# Mutating an antibody Fv against a MarR-type protein

The target was an HTH marR-type domain-containing protein from *Rhodococcus*.

Target sequence (residues written without a prefix): MSPLFPVDGFRVLDSMLTNARRVSRELNTILAEIGLREDSWRTLLALEARPGMLMSDIAEALTVSNATVTRLVNDLVDEGSVYRKPGPDDGRSIVVHLSRQGRQRLARANALIEGRLDFTPIAPSFHTLSR

Starting Fv (heavy chain H: and light chain L:, each numbered sequentially): VH: EVQLVESGGGLIQPGGSLRLSCVVSGFTVGYNLMSWIRQAPGKGLEWVSVIFISGSTSYADSVKGRFTISRDSSQNTLYLQMNSLRAEDTAVYYCARLRIPNGAWGQGTLVTVSS VL: DIQMTQSPSPLSASVGDRVTITCQASQDIKKLLNWYQQKPGKAPKLLIHDASTLQAGVPSRFSGSGSGTDFTFTISSLQPEDIATYYCQQSLDLPYTFGGGTKVEIK

Folding the sequences together gives this model.
């Protein structure tokens, strides 16, 4: 390899960002059928993997601001999909948990996504994504 | 060209076991939600089982605890292990990708459970 | 489980007749309902998904409508090649239950 980044490296990066946005739009279309949005679905997914997350943990996992997480969690609490409880640090922090209804909603969403989304990788017409 | 080919059906006594296979070509079995659907002779369609892309599985109540869906990505093959077979399990078993709008079905394999 | 009740079962009609099949879900399934055609000895073929969207290559005489719990499948002018059994299927929740089927025959 030359000492410089290959000519197509920037196009690969752009393709990855473009494909991420395309998948995000498709996910929102699919999830709308059951009244969910991508960010809400990503929050439920994170909570399934890690029981009892701090608000800051959710912000980091989703790569969004704390203000955004507050709004997402408030909406999910209002619909009964998640709940808050005092954290183990003497109640100084608040942790978010997936409710039974939230688990059911996540399972429905995941099945719907798997029945609609084409998971076959999409390679750019001029170059494929790095392996 | 998408193709799903079931095999492993046959005649078995009650309490016996069979393993159905579905060899897939034209798509990757591990990148698709895959299902087994059955149809008793002269009867309607009954969903049996699904394997998710994650590897998680789900079963109809009528087969839960007796049937196991699985896949082998290296051979691009879907399986249905059927244990403790009963007369009411007699059916043509279809392997299917139920994806909307691009689903696909095999031709089916007959399982007969009879004394 | 979501129960799917399909009617009529069976149905006889003449070539050129308008054929209507109904499907009722035991709970709200939104528009997540599919219609399949199955000819003897063959696997089912998807004709309509999400209540009303025709699959590519499906003739325009086939149509579907409805949402919630009540759905309708229509063949506007029955053709001899439409002799088959038709199934509805809900795709909201596992298990993805099917209706009991409607066998369509020519008089």
């Amino acid at each position: 390899m030359s000492p410089l980044f290959p000519v197509d490296g920037f196009r690969v990066l752009d393709s990855m960002l473009t494909n991420a946005r395309r998948v995000s739009r498709e996910l929102n279309t699919i999830l709308a059928e059951i009244g969910l949005r991508e960010d809400s679905w990503r929050t439920l997914l994170a909570l399934e993997a890690r029981p009892g997350m701090l608000m800051s943990d959710i912000a980091e996992a989703l790569t969004v601001s704390n203000a955004t997480v507050t709004r997402l969690v408030n909406d999910l609490v209002d619909e009964g999909s998640v709940y808050r409880k005092p954290g183990p640090d003497d109640g100084r922090s608040i942790v978010v948990h997936l409710s039974r209804q939230g688990r059911q909603r996540l399972a429905r969403a995941n099945a719907l996504i798997e029945g609609r989304l084409d998971f076959t990788p999409i390679a750019p017409s001029f170059h494929t994504l790095s392996r | 060209e998408v193709q799903l080919v079931e095999s492993g059906g046959g005649l078995i006594q009650p309490g016996g076991s069979l393993r159905l296979s579905c060899v897939v070509s034209g798509f990757t079995v591990g990148y698709n939600l895959m299902s087994w659907i059955r149809q008793a002779p002269g009867k309607g369609l009954e969903w049996v089982s699904v394997i998710f892309i994650s590897g998680s599985t789900s079963y109809a109540d009528s087969v839960k605890g007796r049937f196991t869906i699985s896949r082998d990505s290296s051979q691009n093959t879907l399986y249905l292990q059927m244990n403790s077979l009963r007369a009411e399990d007699t059916a043509v078993y279809y392997c299917a990708r139920l994806r909307i709008p691009n689903g696909a079905w095999g031709q089916g394999t007959l399982v007969t459970v009879s004394s | 489980d979501i129960q799917m009740t399909q009617s009529p079962s069976p149905l006889s009609a003449s070539v050129g007749d308008r054929v209507t099949i109904t499907c009722q879900a035991s709970q709200d399934i939104k528009k997540l309902l599919n219609w399949y055609q199955q000819k003897p000895g063959k696997a089912p073929k998807l004709l309509i998904h999400d209540a009303s969207t025709l699959q590519a290559g499906v003739p325009s005489r086939f149509s579907g409508s409805g949402s919630g719990t009540d759905f309708t499948f229509t063949i506007s002018s029955l053709q001899p090649e439409d002799i088959a059994t038709y199934y509805c299927q809900q795709s909201l929740d596992l298990p993805y239950t099917f209706g009991g089927g409607t066998k369509v025959e020519i008089k």

All structures and outcomes were computed predictions, judged at the binding interface rather than measured.

## Mutant 1

The first mutant was H:Y31F + H:R99S + L:L32Y + L:S91A. H:Tyr31 lay against Pro121, and H:Arg99 touched Gly115 and Arg116 while forming a salt bridge with Asp118. L:Leu32 met Leu112, and L:Ser91 grazed Leu112 and Arg116.

Against the parent, this mutant lost heavily on predicted affinity. No reliable complex emerged. Serine cannot replace the salt bridge, a plausible cost, although the mutations were not separated.

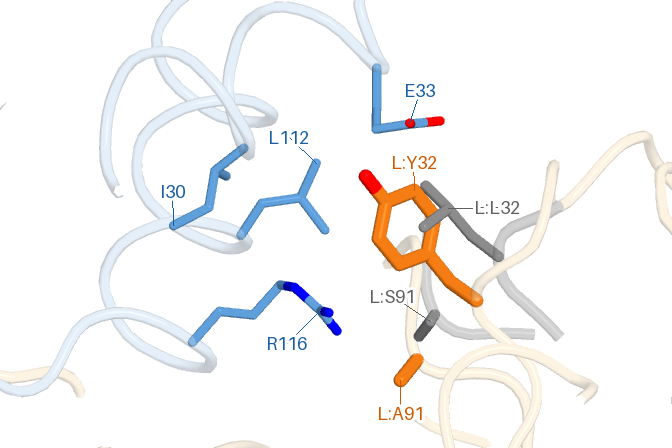
L:L32Y and L:S91A near Leu112 and Arg116, with old side chains gray, new ones orange and target residues blue. Each close-up shows one of several predicted models, with close polar atoms joined by dashes; the text follows the consensus of the predictions, so the two can differ.

## Mutant 2

H:L33M replaced a leucine that rested against Glu114.

The mutation made for a better predicted binder and was carried forward. Methionine touched the same residue, so the contacts did not explain the gain; its flexible, unbranched chain may have fitted more closely.

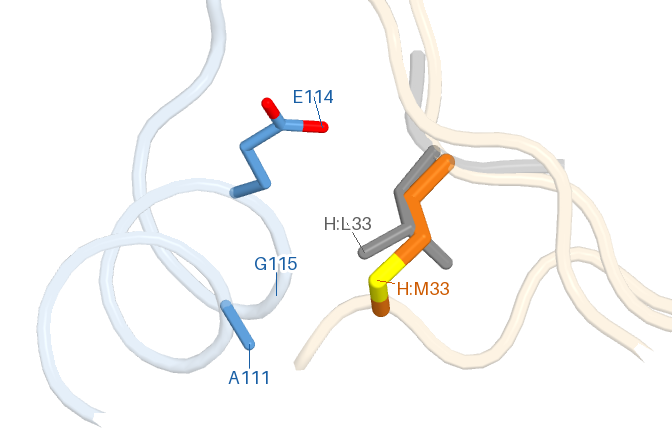
H:L33M beside Ala111, Glu114 and Gly115.

## Mutant 3

H:F52M removed an aromatic ring lying across Ala111 and Glu114.

Predicted binding was on par with the parent, which was retained. Methionine covered both residues, suggesting that a nonpolar side chain sufficed without a ring.

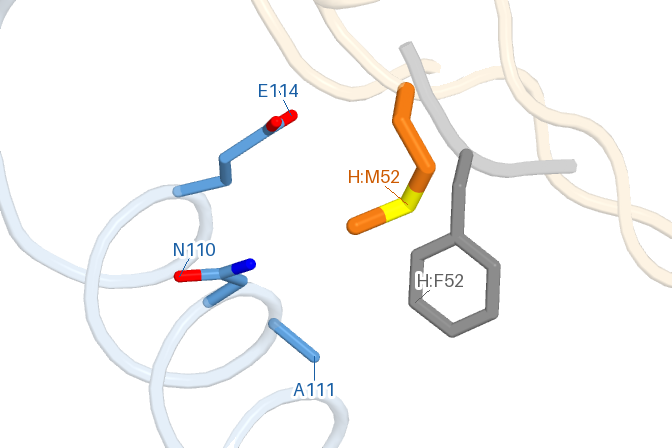
H:F52M beside Asn110, Ala111 and Glu114.

## Mutant 4

Next came H:M33E + H:F52R + L:D50E + L:S91G. H:Met33 and H:Phe52 both contacted Glu114, the latter also Ala111. L:Asp50 paired with Arg116, which L:Ser91 brushed along with Leu112.

The mutant fell far behind the parent on predicted affinity and could not be placed reliably. Charging two nonpolar positions, including an acid beside Glu114, may have been responsible.

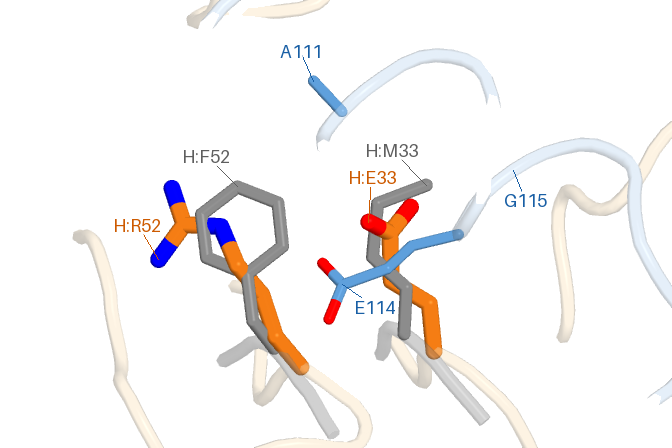
H:M33E and H:F52R near Ala111, Glu114 and Gly115.

## Mutant 5

This mutant combined H:F52M + L:K30H + L:D93E. H:Phe52 covered Ala111 and Glu114, L:Lys30 touched Ile34, and L:Asp93 formed a salt bridge with Arg108.

Together they made for a better predicted binder, which became the parent. H:Met52 and L:His30 kept their partners. The longer L:Glu93 preserved the salt bridge and also lay along Arg108, which gained a hydrogen bond from L:Gln27. Since H:F52M alone had been neutral, the light-chain pair probably supplied the benefit.

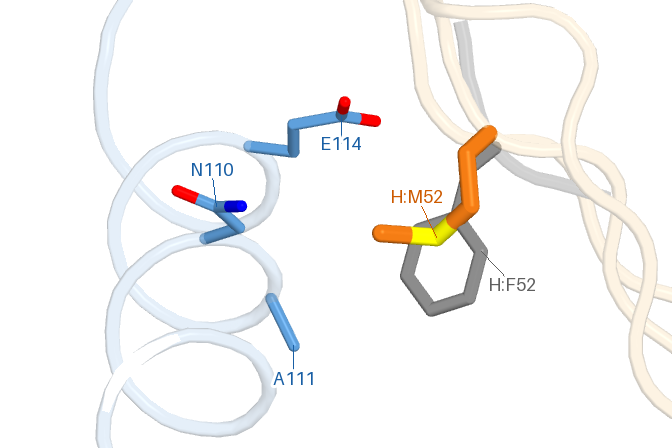
H:F52M with Asn110, Ala111 and Glu114.

## Mutant 6

H:G103V + L:S91R + L:L94I + L:Y96W altered positions on the fringe of the interface. H:Gly103 and L:Leu94 had no steady partner, L:Ser91 skimmed Leu112 and Arg116, and L:Tyr96 just reached Ala111.

This was likely a better binder than the parent, by prediction, and all four mutations were kept. L:Ile94 now met Ala111, and L:Trp96 covered Ala111 and Gly115, small residues that leave room for bulky neighbors. This added packing may have outweighed placing L:Arg91 near the like-charged Arg116. H:Val103 made no steady contact.

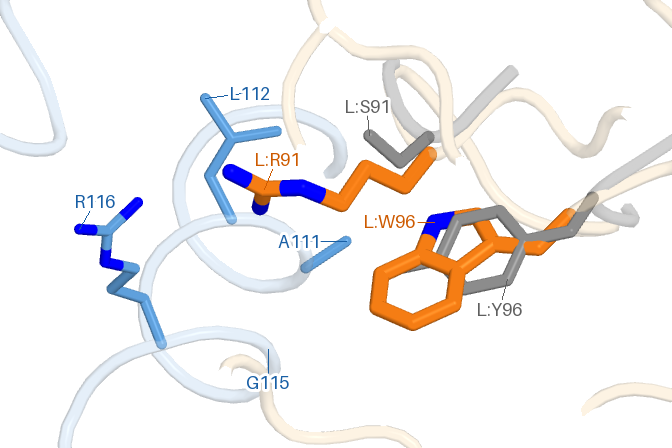
L:S91R and L:Y96W near Ala111, Leu112, Gly115 and Arg116.

## Mutant 7

The next combination was H:Y31Q + H:I100V + L:D50G. In the new parent, H:Tyr31 rested on Ala123. H:Ile100 made a backbone-to-backbone hydrogen bond with Gly115 and leaned on Arg116, the salt-bridge partner of L:Asp50.

Predicted affinity dropped far below the parent's, with no dependable binding mode. Removing the acid while shortening the isoleucine probably weakened the hold on Arg116.

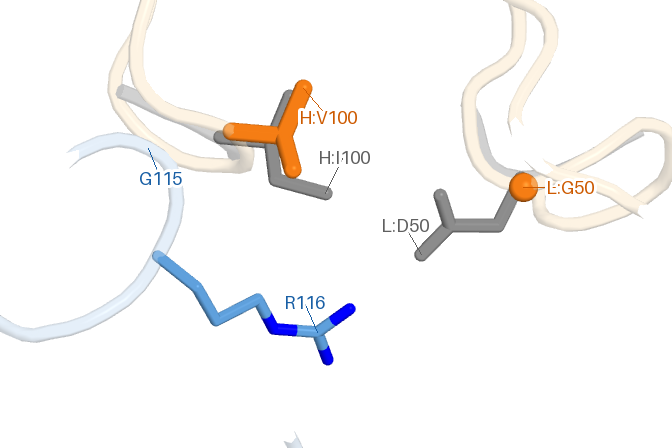
H:I100V and L:D50G near Gly115 and Arg116, superimposed on the parent's pose.

## Mutant 8

In H:M33L + L:H30K + L:R91D + L:I94L, three positions returned to their starting residues and one reversed charge. H:Met33 had touched Glu114, L:His30 Glu33, and L:Ile94 Ala111, while L:Arg91 sat near Arg116.

The combination made for a much worse predicted binder. L:Asp91 gained a salt bridge with Arg116, and H:Leu33 still met Glu114. However, L:Leu94 left Ala111, L:Lys30 only grazed Glu33, and L:Glu93 no longer lay along Arg108. The hydrogen bonds from L:Gln27 to Arg108 and from the L:Lys31 backbone to Glu33 also disappeared. One new ion pair apparently could not offset these losses.

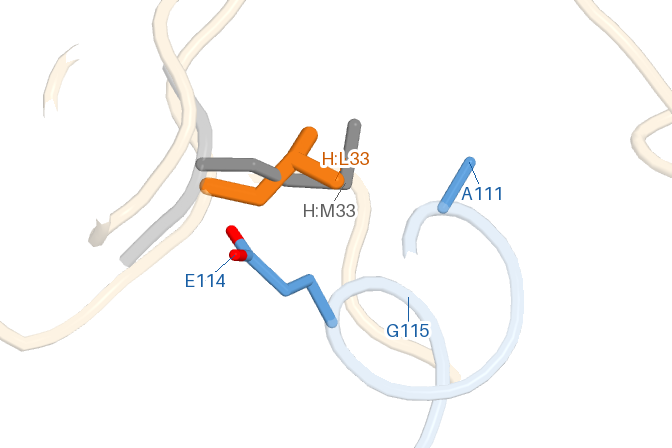
H:M33L beside Ala111, Glu114 and Gly115.

## Mutant 9

H:Y31F + H:S54A + L:L32K changed the tyrosine on Ala123, a serine brushing Glu114, and the leucine against Glu33 and Leu112.

This was predicted to be a far poorer binder than the parent. The heavy-chain replacements kept their contacts. L:Lys32 formed a salt bridge with Glu33 but approached the positive Arg116, while L:His30 lost Glu33 and the L:Gln27 and L:Lys31 hydrogen bonds vanished. The lysine may have unsettled its loop.

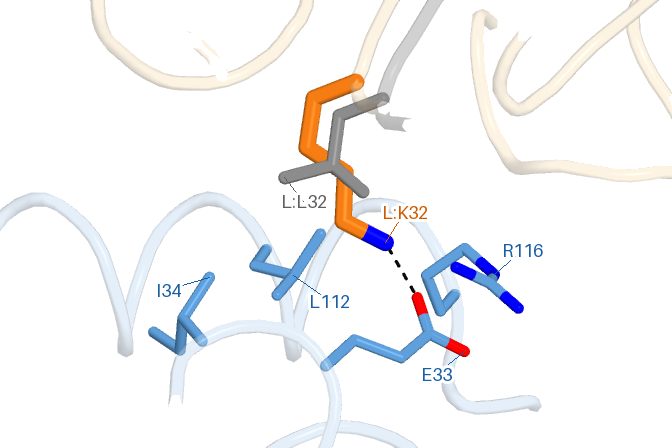
L:L32K among Glu33, Ile34, Leu112 and Arg116.

## Mutant 10

H:Y31R + H:M33L + H:I53Y + H:I100V involved only the heavy chain. H:Tyr31 touched Ala123 and H:Met33 Glu114. H:Ile53 lay against Glu114 and Phe119, its backbone hydrogen-bonded to Glu114, and H:Ile100 engaged Gly115 and Arg116.

The mutant lost badly to the parent on predicted affinity and yielded no trustworthy complex. It undid the favorable H:L33M, but the other mutations' shares remained unknown.

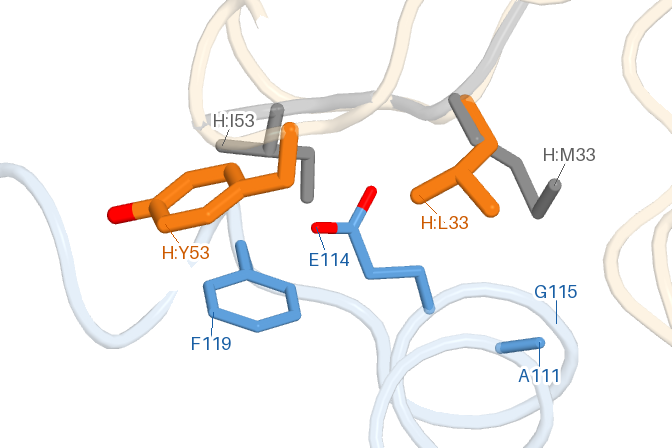
H:I53Y and H:M33L near Glu114 and Phe119, superimposed on the parent's pose.

## Mutant 11

This mutant carried H:I53F + H:R99Q + L:R91Y. H:Ile53 contacted Glu114 and Phe119, H:Arg99 ran along Gly115 to Asp118, ending in its salt bridge, and L:Arg91 neighbored Arg116.

These mutations made for a much weaker predicted binder. H:Gln99 hydrogen-bonded to the Leu117 backbone but lost Asp118. H:Phe53 kept its backbone bond while its packing shifted from Glu114 to Phe126. L:Tyr91 reached Gly115, and L:Trp96 lost Ala111. The missing salt bridge was a likely cost, as in mutant 1.

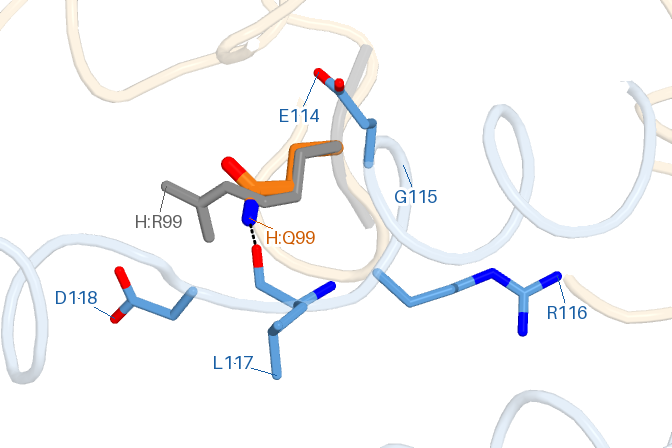
H:R99Q beside Gly115, Arg116, Leu117 and Asp118.

## Mutant 12

L:H30K + L:L32F + L:I94L + L:W96Y altered two light-chain loops. L:His30 and L:Leu32 shared Glu33, the leucine also touching Leu112. L:Ile94 and L:Trp96 shared Ala111, the tryptophan also covering Gly115.

The prediction was a far poorer binder than the parent. L:Phe32 added contacts with Ile34 and Arg116, but L:Lys30 and L:Tyr96 made only glancing contact, L:Leu94 disengaged, and the L:Gln27 and L:Lys31 hydrogen bonds broke. Thinner coverage of Ala111 and Gly115 probably contributed.

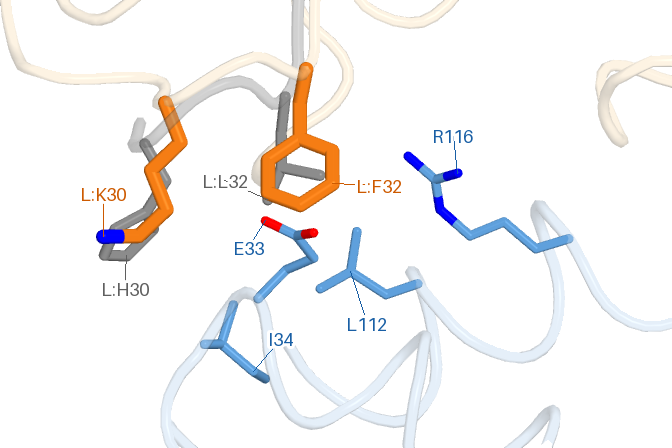
L:L32F and L:H30K near Glu33, Ile34, Leu112 and Arg116.

## Mutant 13

Next was L:H30S + L:L32R + L:R91A + L:I94L. The original residues lay, respectively, against Glu33, against Glu33 and Leu112, near Arg116, and against Ala111.

Against the parent, the mutant lost heavily on modelled affinity. L:Ser30 hydrogen-bonded to Glu33, and L:Arg32 bonded to both Glu33 and the Ile30 backbone. L:Ala91 grazed Leu112, and L:Leu94 kept Ala111. As in mutant 9, however, a new positive charge approached Arg116 and the L:Gln27 and L:Lys31 hydrogen bonds were lost, possibly cancelling these gains.

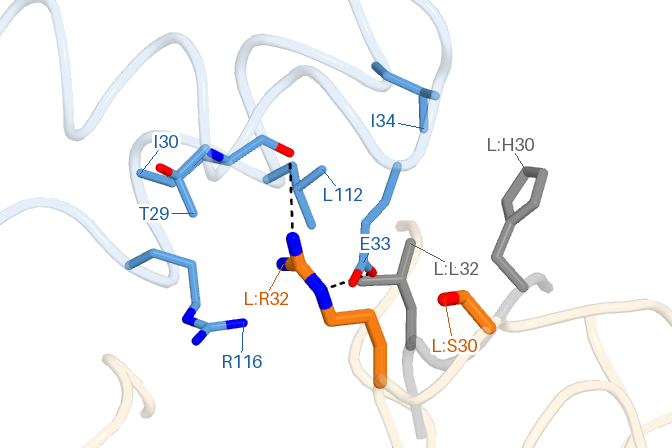
L:L32R and L:H30S near Ile30, Glu33, Leu112 and Arg116.

## Mutant 14

H:S54Q + L:L32I + L:E93D replaced the serine skimming Glu114, the leucine on Glu33 and Leu112, and the glutamate paired with Arg108.

The set made for a worse predicted binder. H:Gln54 gained a backbone hydrogen bond to Glu114, and L:Ile32 kept both partners. L:Asp93 retained the salt bridge but no longer lay along Arg108, consistent with a preference for the longer acid. L:Gln27 also lost Arg108, L:His30 lost Glu33, and L:Trp96 lost Ala111.

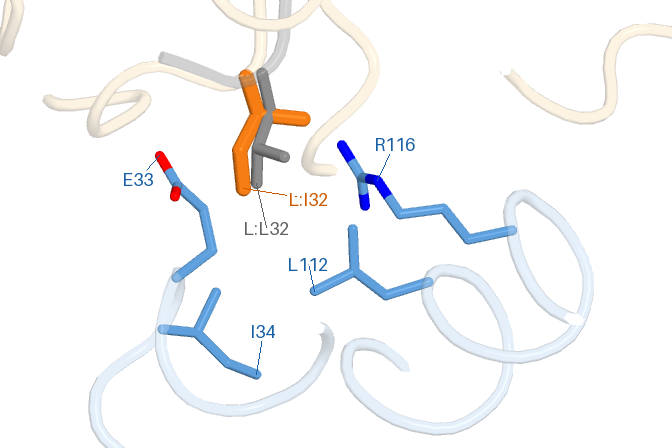
L:L32I among Glu33, Ile34, Leu112 and Arg116.

## Mutant 15

This mutant was H:N102L + L:L32F + L:R91S + L:W96Y. H:Asn102 had no steady partner, L:Leu32 met Glu33 and Leu112, L:Arg91 sat near Arg116, and L:Trp96 covered Ala111 and Gly115.

It was predicted to bind far more weakly than the parent, and no credible complex formed. It shared L:L32F and L:W96Y with mutant 12, casting suspicion on that pair without isolating either.

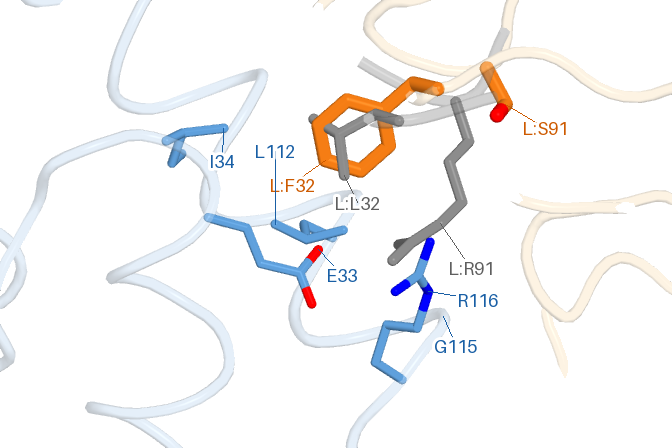
L:L32F and L:R91S near Glu33, Leu112, Gly115 and Arg116.

## The resulting design

Mutant 6 was the best overall, carrying H:L33M + H:F52M + H:G103V + L:K30H + L:S91R + L:D93E + L:L94I + L:Y96W. It was predicted to bind far better than the starting Fv, with moderate confidence in the interface.

Final sequence: VH: EVQLVESGGGLIQPGGSLRLSCVVSGFTVGYNMMSWIRQAPGKGLEWVSVIMISGSTSYADSVKGRFTISRDSSQNTLYLQMNSLRAEDTAVYYCARLRIPNVAWGQGTLVTVSS VL: DIQMTQSPSPLSASVGDRVTITCQASQDIHKLLNWYQQKPGKAPKLLIHDASTLQAGVPSRFSGSGSGTDFTFTISSLQPEDIATYYCQQRLEIPWTFGGGTKVEIK

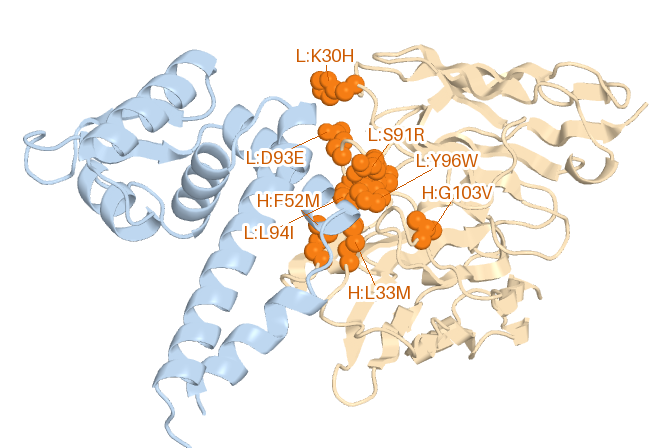
The final complex, with the target pale blue, the binder pale orange and the mutated side chains as orange spheres.

## What the predictions favored

The interface centered on the target's helix and loop from Arg108 to Phe119. The predictions favored complementary charges at three sites: L:Glu93 for Arg108, supported by L:Gln27; L:Asp50 for Arg116; and H:Arg99 for Asp118.

Between these sites they favored nonpolar side chains: L:Ile94 and L:Trp96 over Ala111 and Gly115, H:Met33 and either methionine or phenylalanine at H:52 against Glu114, and H:Ile53 and H:Ile100 alongside their backbone hydrogen bonds. At the edges, the best design kept H:Tyr31 on Ala123, L:His30 on Glu33, and L:Leu32 on Glu33 and Leu112.

They disfavored mutants that removed the Asp118 or Arg116 salt bridge, charged H:33 and H:52, or replaced L:Leu32, especially with a basic or aromatic residue. New polar bonds did not compensate when surrounding contacts were lost, and the like charge at L:Arg91 was tolerated. Only H:L33M and H:F52M were tested alone, so the other preferences remained inferences from combinations.